Researcher: How does an antibody cover a patch of greasy side chains when lysines and glutamates crowd around it, all costly to strip of water? That is the problem at this site on an Enterococcus PcfJ domain-containing protein.

The target is: MKKLEQEIDEYMFLVPKKLEEIVEEGKNLNHCVGSYVEKHKTGETTIIFMRKKESQDQSLYTIEYKNKHIVQIQGYKNKEVIPEKVREVANKWVKKIS

The starting antibody Fv is: VH: EVKLEESGGGLVQPGGSMKLSCAASGFNLGHVYNDWVRQSPEKGLEWVAEIGIIWTDPAIHYAESVKGRFTVSRDDSKSSVYLQMNSLRAEDTGIYYCSGLDGIYWGQGTLVTVSA VL: QVVLTQSPGIMSASPGEKVTITCSASSSLKYMYWFQQKPGTSPKLWIYSTSVLASGVPARFRGSGSGTSYSLTISRMEAEDAATYYCQQHRSYPYTFGGGTKLEIK

Predicted complex (target, then binder):
């Protein structure tokens, strides 16, 4: 099974280690915290943090990954337009972990 | 349906060995940290050991009271985590729980009795 | 290691009464976790990351605190809330638990 945590271009893809990391991601991006935990706990959806490789402790984008597909990429307040470059890097990530 | 189930408990003499198993069904253990927690009337709940996510570089940690005597391991093909317990002492007596995802999932526990 | 001291050890409350259970830490923590356990059953995660209610936990429960002082509060006691409550820290290994608070219904 391929590792989900990868460095691609200027970004690092991280898997939450503890519930508090999921809570902090939701708080930092002003998202519904309970929704992330519910999705992650069943194992059907994996929550992935997409952050700058030089500032990996700072929330930036949250990826919902399910059935080998990106379901959603969300930035601050869920209303932020996701730059095309970010989608391109996330697609490279999906290809690399396939 | 997500389920954790411990097995392997029983009666053992001091100095003996025992291996506990924690089998998962309904989800993949490799995405979550797994903990062993034990409970006795004298000490209450006591964290024993943890094994991290298998797909990264899994960290393994032990309580000081069991370090050197207990070994945690996992088998992905069986969706199982194990606790090998050696040099058992009377104070190791208790109900041993397998827990996942910071306590979201718990098994029903397996009783370990260390007594002459 | 971080020692967690729960208070009180045992208490009783009447239906509708406000209940507060405390957990004091020997060193500063970032978050607290709370578990509920009824006789003959496994512990259940009740509150995580200090103040987030686990799925299915009634809204009458609240978690709060910071540093070395944390609490679990029930705004109005219900009979089903009678249980033993444990706090746990995840700041540093070993992930210690408090000694528990047995909450009884009058």
């Amino acid at each position: 099974m391929k590792k989900l945590e990868q460095e691609i271009d200027e970004y690092m893809f991280l898997v939450p280690k503890k519930l508090e990391e999921i809570v902090e991601e939701g708080k930092n991006l002003n998202h519904c915290v309970g929704s992330y935990v519910e999705k992650h706990k069943t194992g059907e959806t994996t929550i992935i943090f997409m952050r700058k490789k030089e500032s990996q402790d700072q929330s930036l984008y949250t990826i919902e990954y399910k059935n080998k597909h990106i379901v959603q990429i969300q930035g601050y307040k869920n209303k932020e337009v996701i730059p095309e470059k970010v989608r391109e890097v996330a697609n490279k990530w999906v290809k690399k972990i396939s | 349906e997500v389920k954790l189930e411990e097995s392997g408990g029983g009666l053992v003499q001091p100095g003996g060995s025992m291996k506990l198993s924690c089998a998962a069904s309904g989800f993949n253990l490799g995405h979550v940290y797994n903990d062993w927690v034990r409970q006795s009337p004298e000490k209450g709940l006591e964290w024993v050991a943890e094994i991290g996510i298998i797909w990264t570089d899994p960290a393994i940690h032990y309580a000081e009271s069991v370090k050197g005597r207990f070994t945690v391991s996992r088998d992905d093909s069986k969706s199982s985590v194990y606790l090998q317990m050696n040099s058992l002492r009377a104070e190791d007596t208790g109900i041993y729980y397998c827990s996942g995802l910071d306590g979201i999932y718990w098994g029903q526990g397996t009783l370990v009795t260390v007594s002459a | 290691q971080v020692v967690l001291t729960q208070s009180p050890g045992i208490m009783s409350a009447s239906p509708g009464e406000k209940v507060t259970i405390t957990c004091s830490a020997s060193s500063s923590l970032k978050y607290m976790y709370w578990f509920q356990q009824k006789p003959g059953t496994s512990p259940k995660l009740w509150i995580y990351s200090t103040s987030v209610l686990a799925s299915g936990v009634p809204a009458r429960f609240r978690g709060s605190g910071s540093g070395t002082s944390y609490s679990l509060t029930i705004s109005r006691m219900e009979a089903e809330d009678a249980a033993t409550y444990y706090c746990q820290q995840h700041r540093s290994y070993p992930y210690t638990f408090g000694g528990g608070t047995k909450l009884e219904i009058k």

Modeller: All structures and binding effects here are computed predictions, not laboratory measurements. Antibody residues are marked heavy or light, and numbering runs sequentially along each chain.

Researcher: Does the first step, heavy Thr56Asp with heavy Asp102Gln, make a better or a worse binder?

Modeller: A worse one, by prediction. Heavy Thr56 starts against target Glu5, while heavy Asp102, in CDR-H3, makes a salt bridge to target Lys18 and hydrogen-bonds to the backbone of target Leu19. The variant has no reliable placement. Repulsion between acids or the lost charge pair could be responsible.

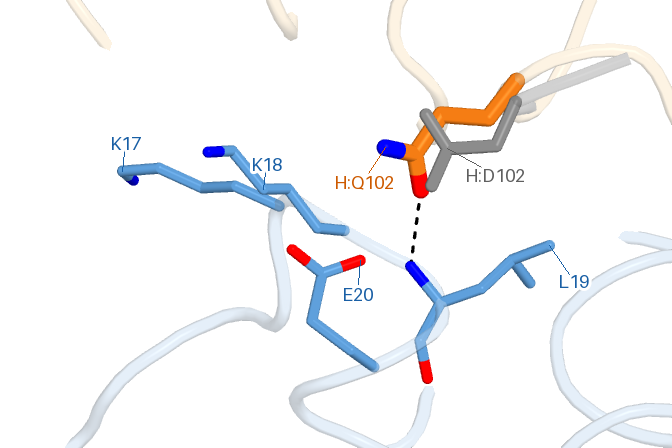
Heavy Asp102Gln beside target Lys18 and Leu19, with the old side chain gray, the new one orange and target residues blue. These views use one predicted model apiece and draw its polar contacts as dashes; the description keeps to bonds found in a majority of the models.

Researcher: What does heavy Gly26Val do to affinity?

Modeller: Predicted affinity holds steady. This CDR-H1 glycine only grazes target Thr42, and valine finds no lasting contact. The starting design remains the incumbent, the best so far, on which each step builds.

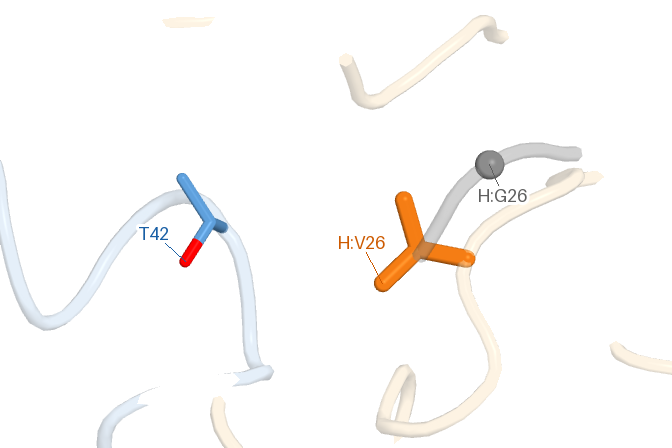
Heavy Gly26Val near target Thr42, with the old binder laid onto the new pose.

Researcher: Would ordering heavy Ile104Leu give me a better binder?

Modeller: No, an equivalent one is expected, so isoleucine stays. Both isomers rest against target Leu19 and Lys41, although heavy Leu101 loses its contact with that lysine.

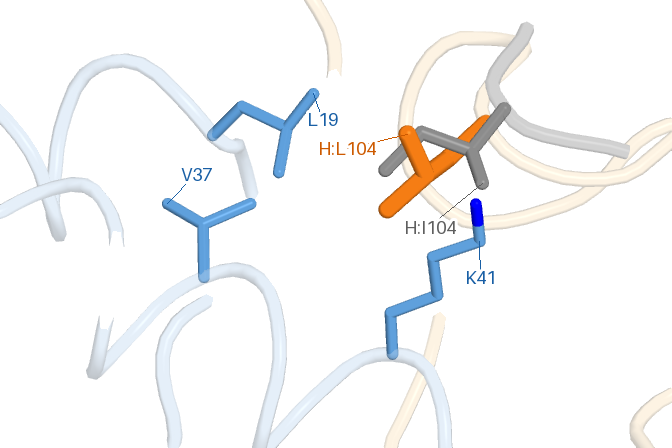
Heavy Ile104Leu with target Leu19, Val37 and Lys41.

Researcher: Is light Tyr31Lys an upgrade?

Modeller: No, a large predicted downgrade. This CDR-L1 tyrosine lies against target Glu20 and Glu24, hydrogen-bonding to the latter. Lysine might seem suited to two acids, but the binding mode becomes uncertain, suggesting that charge cannot replace the ring and its hydroxyl.

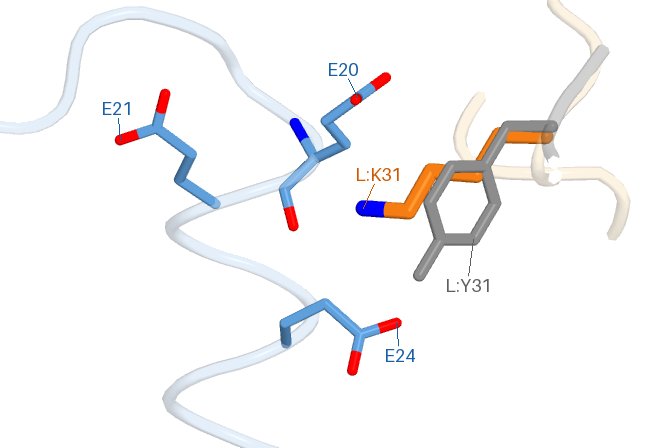
Light Tyr31Lys laid onto the earlier pose, near target Glu20 and Glu24.

Researcher: Is the binder better or worse with heavy Asp102Glu?

Modeller: Far worse, as modelled, with no dependable pose. The charge survives, so the extra methylene probably spoils the geometry that lets aspartate reach both target Lys18 and the Leu19 backbone.

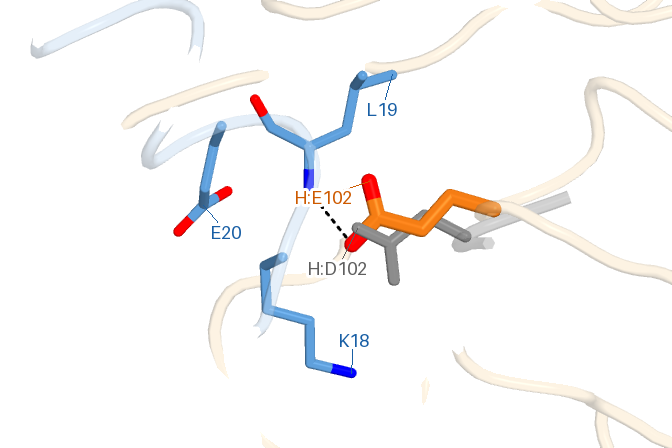
Heavy Asp102Glu with target Lys18, Leu19 and Glu20.

Researcher: How does affinity respond to heavy Ile53Val with light Tyr93Asn?

Modeller: It is predicted to fall. Heavy Ile53 touches target Val15, whereas light Tyr93 has no steady target partner. A shorter side chain might loosen the packing, but the new arrangement is unresolved and either change could matter.

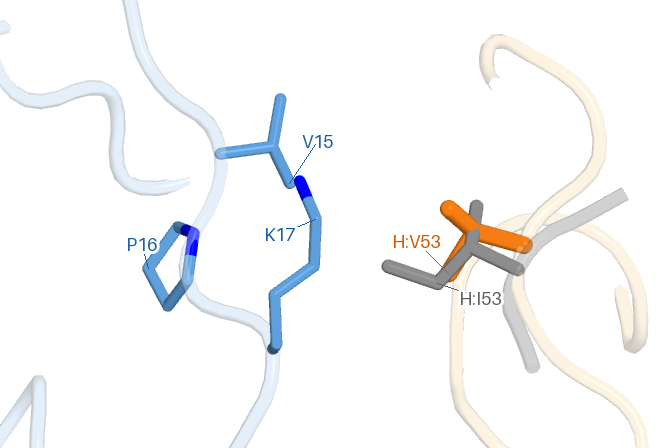
Heavy Ile53Val with target Val15, Pro16 and Lys17.

Researcher: Would light Tyr31Lys together with light Val52Ile give me a better binder?

Modeller: No, a far worse one in the prediction. Light Val52 originally meets target Val23, and where isoleucine would sit is unclear. Removing the tyrosine from target Glu20 and Glu24 is already very costly alone, which may suffice to explain this.

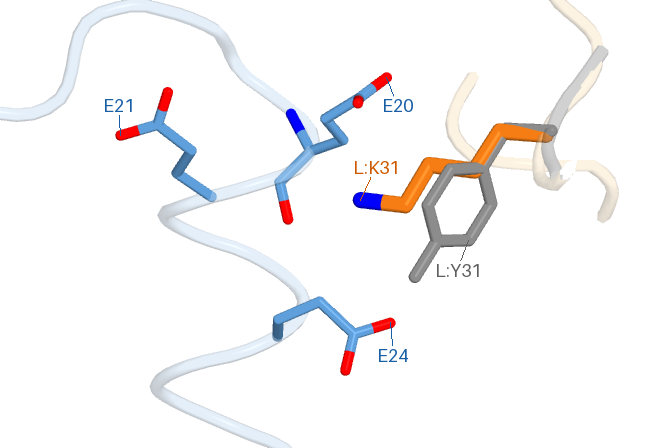
Light Tyr31Lys superimposed on the earlier pose, beside target Glu20, Glu21 and Glu24.

Researcher: Does heavy Asp102Asn count as an upgrade?

Modeller: No, a steep computed downgrade, without a trustworthy pose. Asparagine keeps roughly the size of aspartate but loses its charge, so the site by target Lys18 and Leu19 appears to need the carboxylate too.

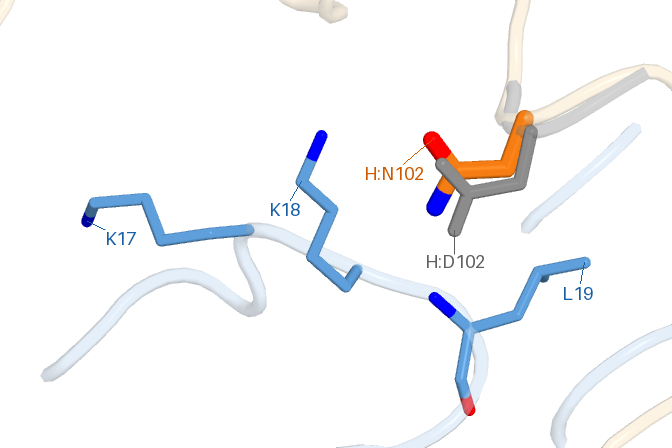
Heavy Asp102Asn laid onto the earlier pose, near target Lys18 and Leu19.

Researcher: Does light Ser49Lys make the binder better or worse?

Modeller: Far worse, by prediction. This small CDR-L2 residue sits against target Val23. The variant cannot be placed reliably, but a long, charged side chain plausibly fits badly against that hydrophobic spot.

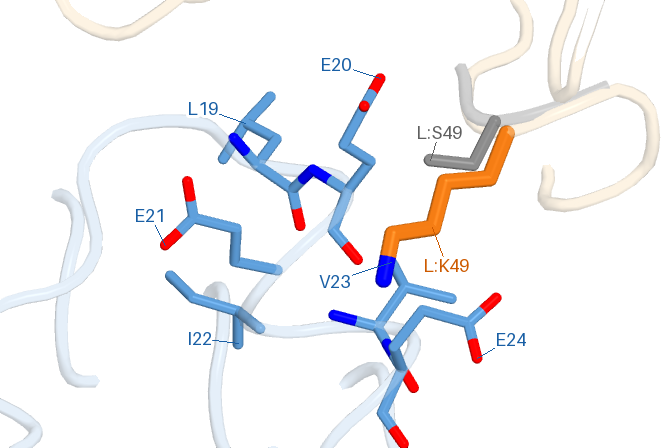
Light Ser49Lys laid onto the earlier pose, alongside target Leu19 through Glu24.

Researcher: What do heavy Leu101Ile and heavy Tyr105Asp do to affinity?

Modeller: They lower modelled affinity. Heavy Leu101 nestles against target Leu19 and Lys41, and heavy Tyr105 hydrogen-bonds to that lysine's backbone. The new contacts are uncertain; altered branching, shorter reach or both could be at fault.

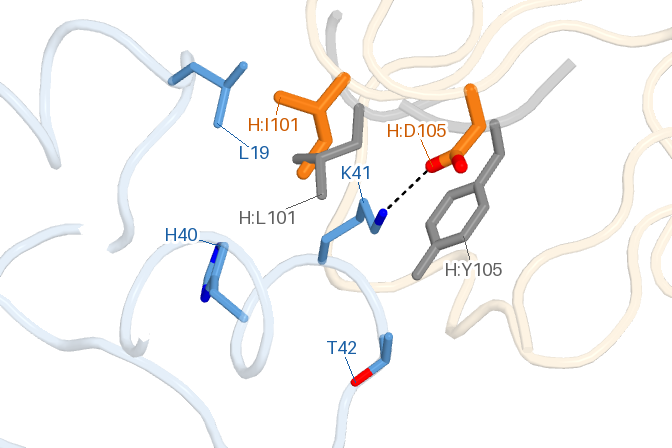
Heavy Leu101Ile and Tyr105Asp with target Leu19, His40, Lys41 and Thr42.

Researcher: Would I get a better binder by ordering light Tyr48Phe?

Modeller: No, a worse one is expected. This framework tyrosine covers target Leu19, Val23 and Val37. Phenylalanine keeps the ring, yet the pose becomes doubtful. The hydroxyl seems to matter, though the contacts do not explain why.

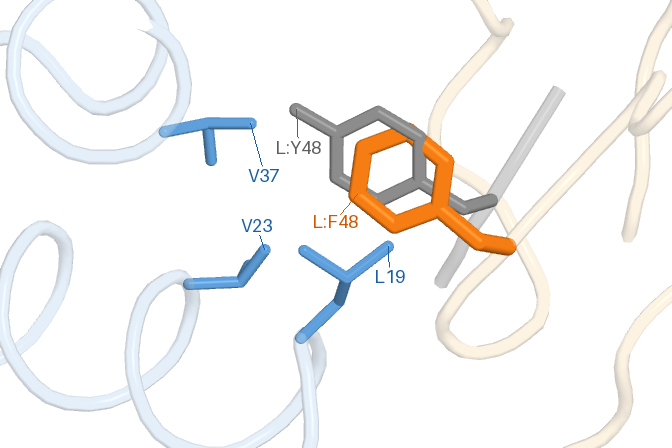
Light Tyr48Phe with target Leu19, Val23 and Val37.

Researcher: Is heavy Asp102Asn with light Ser49Glu an upgrade?

Modeller: No, a large predicted downgrade, with no settled placement. The pair removes the charge facing target Lys18 and adds one where serine meets target Val23. Asparagine alone is very damaging, so glutamate's share is unknown.

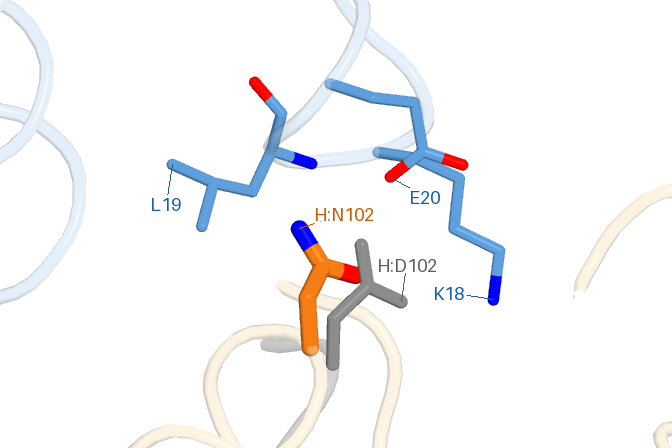
Heavy Asp102Asn with target Lys18, Leu19 and Glu20.

Researcher: Better or worse with heavy Trp55Tyr and light Ser49Thr?

Modeller: Better, as modelled, and both enter the incumbent. In CDR-H2, tyrosine contacts target Leu4, whereas tryptophan meets target Met1. Light Thr49 keeps target Val23 and adds Glu20, perhaps because its extra methyl fills spare room. Neither change can be credited separately.

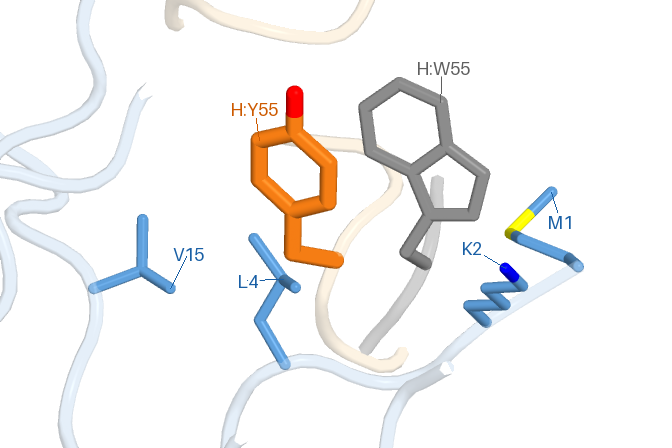
Heavy Trp55Tyr with target Met1, Leu4 and Val15.

Researcher: What happens to affinity with heavy Leu101Met and heavy Ile104Arg?

Modeller: Computed affinity drops against the new incumbent. Both positions keep target Leu19 but lose Lys41. Methionine reaches target His40, and arginine hydrogen-bonds to the backbones of target Val37 and His40. Among other shifts, heavy Tyr105 loses its bond to the target Lys41 backbone. The new bonds apparently fail to repay these losses.

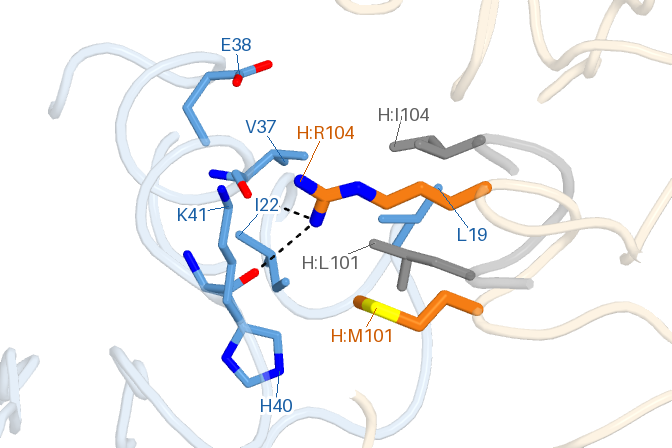
Heavy Leu101Met and Ile104Arg with target Leu19, Val37, His40 and Lys41.

Researcher: Would ordering heavy Leu29Ile improve on what I have?

Modeller: Yes, a better binder is predicted, and it becomes the incumbent. Neither residue touches the target steadily, so direct contacts offer no explanation. An effect on the shape of CDR-H1 is possible.

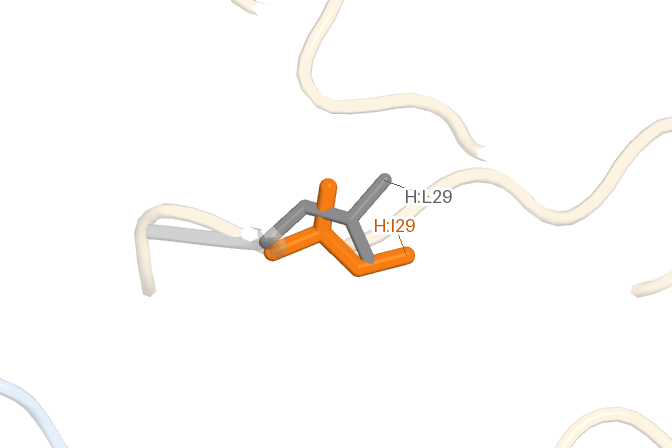
Heavy Leu29Ile, with no target residue close enough to draw.

Researcher: Is heavy Asp102Ala an upgrade?

Modeller: No, a severe modelled downgrade. In this incumbent, aspartate touches target Leu19 and bonds to its backbone, without the earlier salt bridge. Alanine holds neither contact, the pose shifts, and heavy His31 loses target His40. This suggests that the backbone bond helps anchor the antibody.

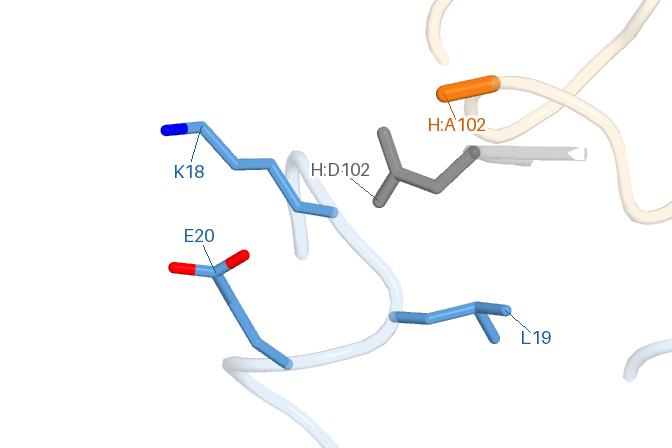
Heavy Asp102Ala with target Lys18, Leu19 and Glu20.

Researcher: Do light Thr49Val and light Ser55Asp make it better or worse?

Modeller: Neither; predicted binding stays comparable, and the incumbent stands. Valine retains threonine's contacts with target Glu20 and Val23, suggesting that shape matters more there than the hydroxyl. Light position 55 merely goes from brushing target Glu38 to brushing Lys41.

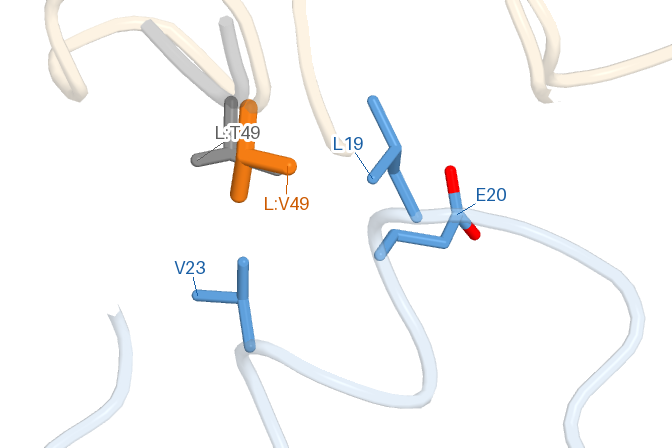
Light Thr49Val with target Leu19, Glu20 and Val23.

Researcher: What does heavy Tyr33Lys do to affinity?

Modeller: It raises predicted affinity and is kept. Tyrosine lies against target Lys17 and Lys18, which the new lysine hardly reaches. Target Lys18 loses a salt bridge with heavy Glu50 and a hydrogen bond with light Tyr95, but gains packing from heavy Leu101, while heavy Thr56 picks up target Glu5. Repacking may help, though these contacts do not clearly explain the gain.

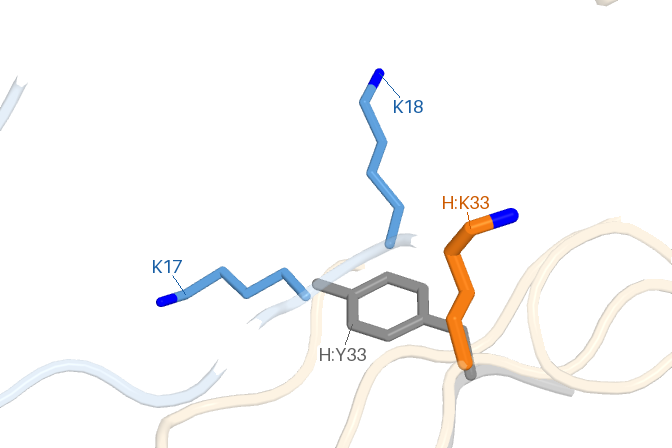
Heavy Tyr33Lys with target Lys17 and Lys18.

Researcher: Which design is best overall?

Modeller: The one carrying heavy Leu29Ile, Tyr33Lys and Trp55Tyr with light Ser49Thr. It is predicted to bind far better than the start, with a confidently modelled interface.

Its sequence is: VH: EVKLEESGGGLVQPGGSMKLSCAASGFNIGHVKNDWVRQSPEKGLEWVAEIGIIYTDPAIHYAESVKGRFTVSRDDSKSSVYLQMNSLRAEDTGIYYCSGLDGIYWGQGTLVTVSA VL: QVVLTQSPGIMSASPGEKVTITCSASSSLKYMYWFQQKPGTSPKLWIYTTSVLASGVPARFRGSGSGTSYSLTISRMEAEDAATYYCQQHRSYPYTFGGGTKLEIK

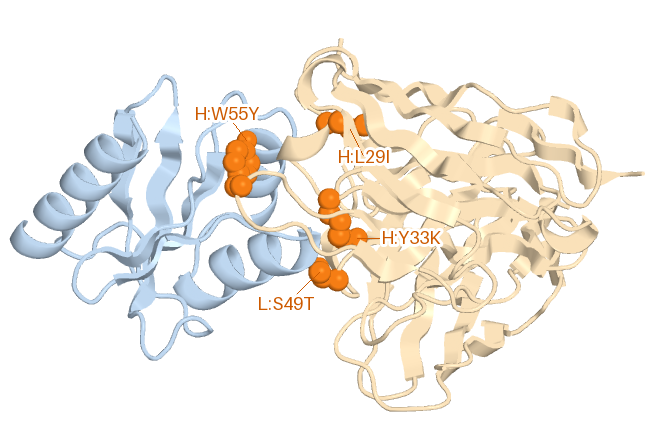
The final complex, with the target pale blue, the binder pale orange and side chains that differ from the start as orange spheres.

Researcher: So what does this target want from a binder?

Modeller: The predictions favor aspartate at heavy 102, bonded to the target Leu19 backbone. Around it they favor hydrophobic heavy Leu101 and isoleucine or leucine at heavy 104, against target Leu19 and Lys41. Heavy Tyr105 and His31 add bonds to the backbones of target Lys41 and His40.

On the light chain, they favor Tyr31 against target Glu20 and Glu24, Tyr48 over the hydrophobic patch, and a compact residue such as threonine at 49. Heavy Ile29 and Lys33 are preferred despite little direct contact, while heavy Tyr55 is supported only alongside light Thr49.

They argue against lengthening, neutralizing or trimming heavy Asp102, placing lysine at light 31 or 49, and removing the hydroxyl of light Tyr48. At this site, fit and hydrogen-bond geometry look like better guides than charge matching alone.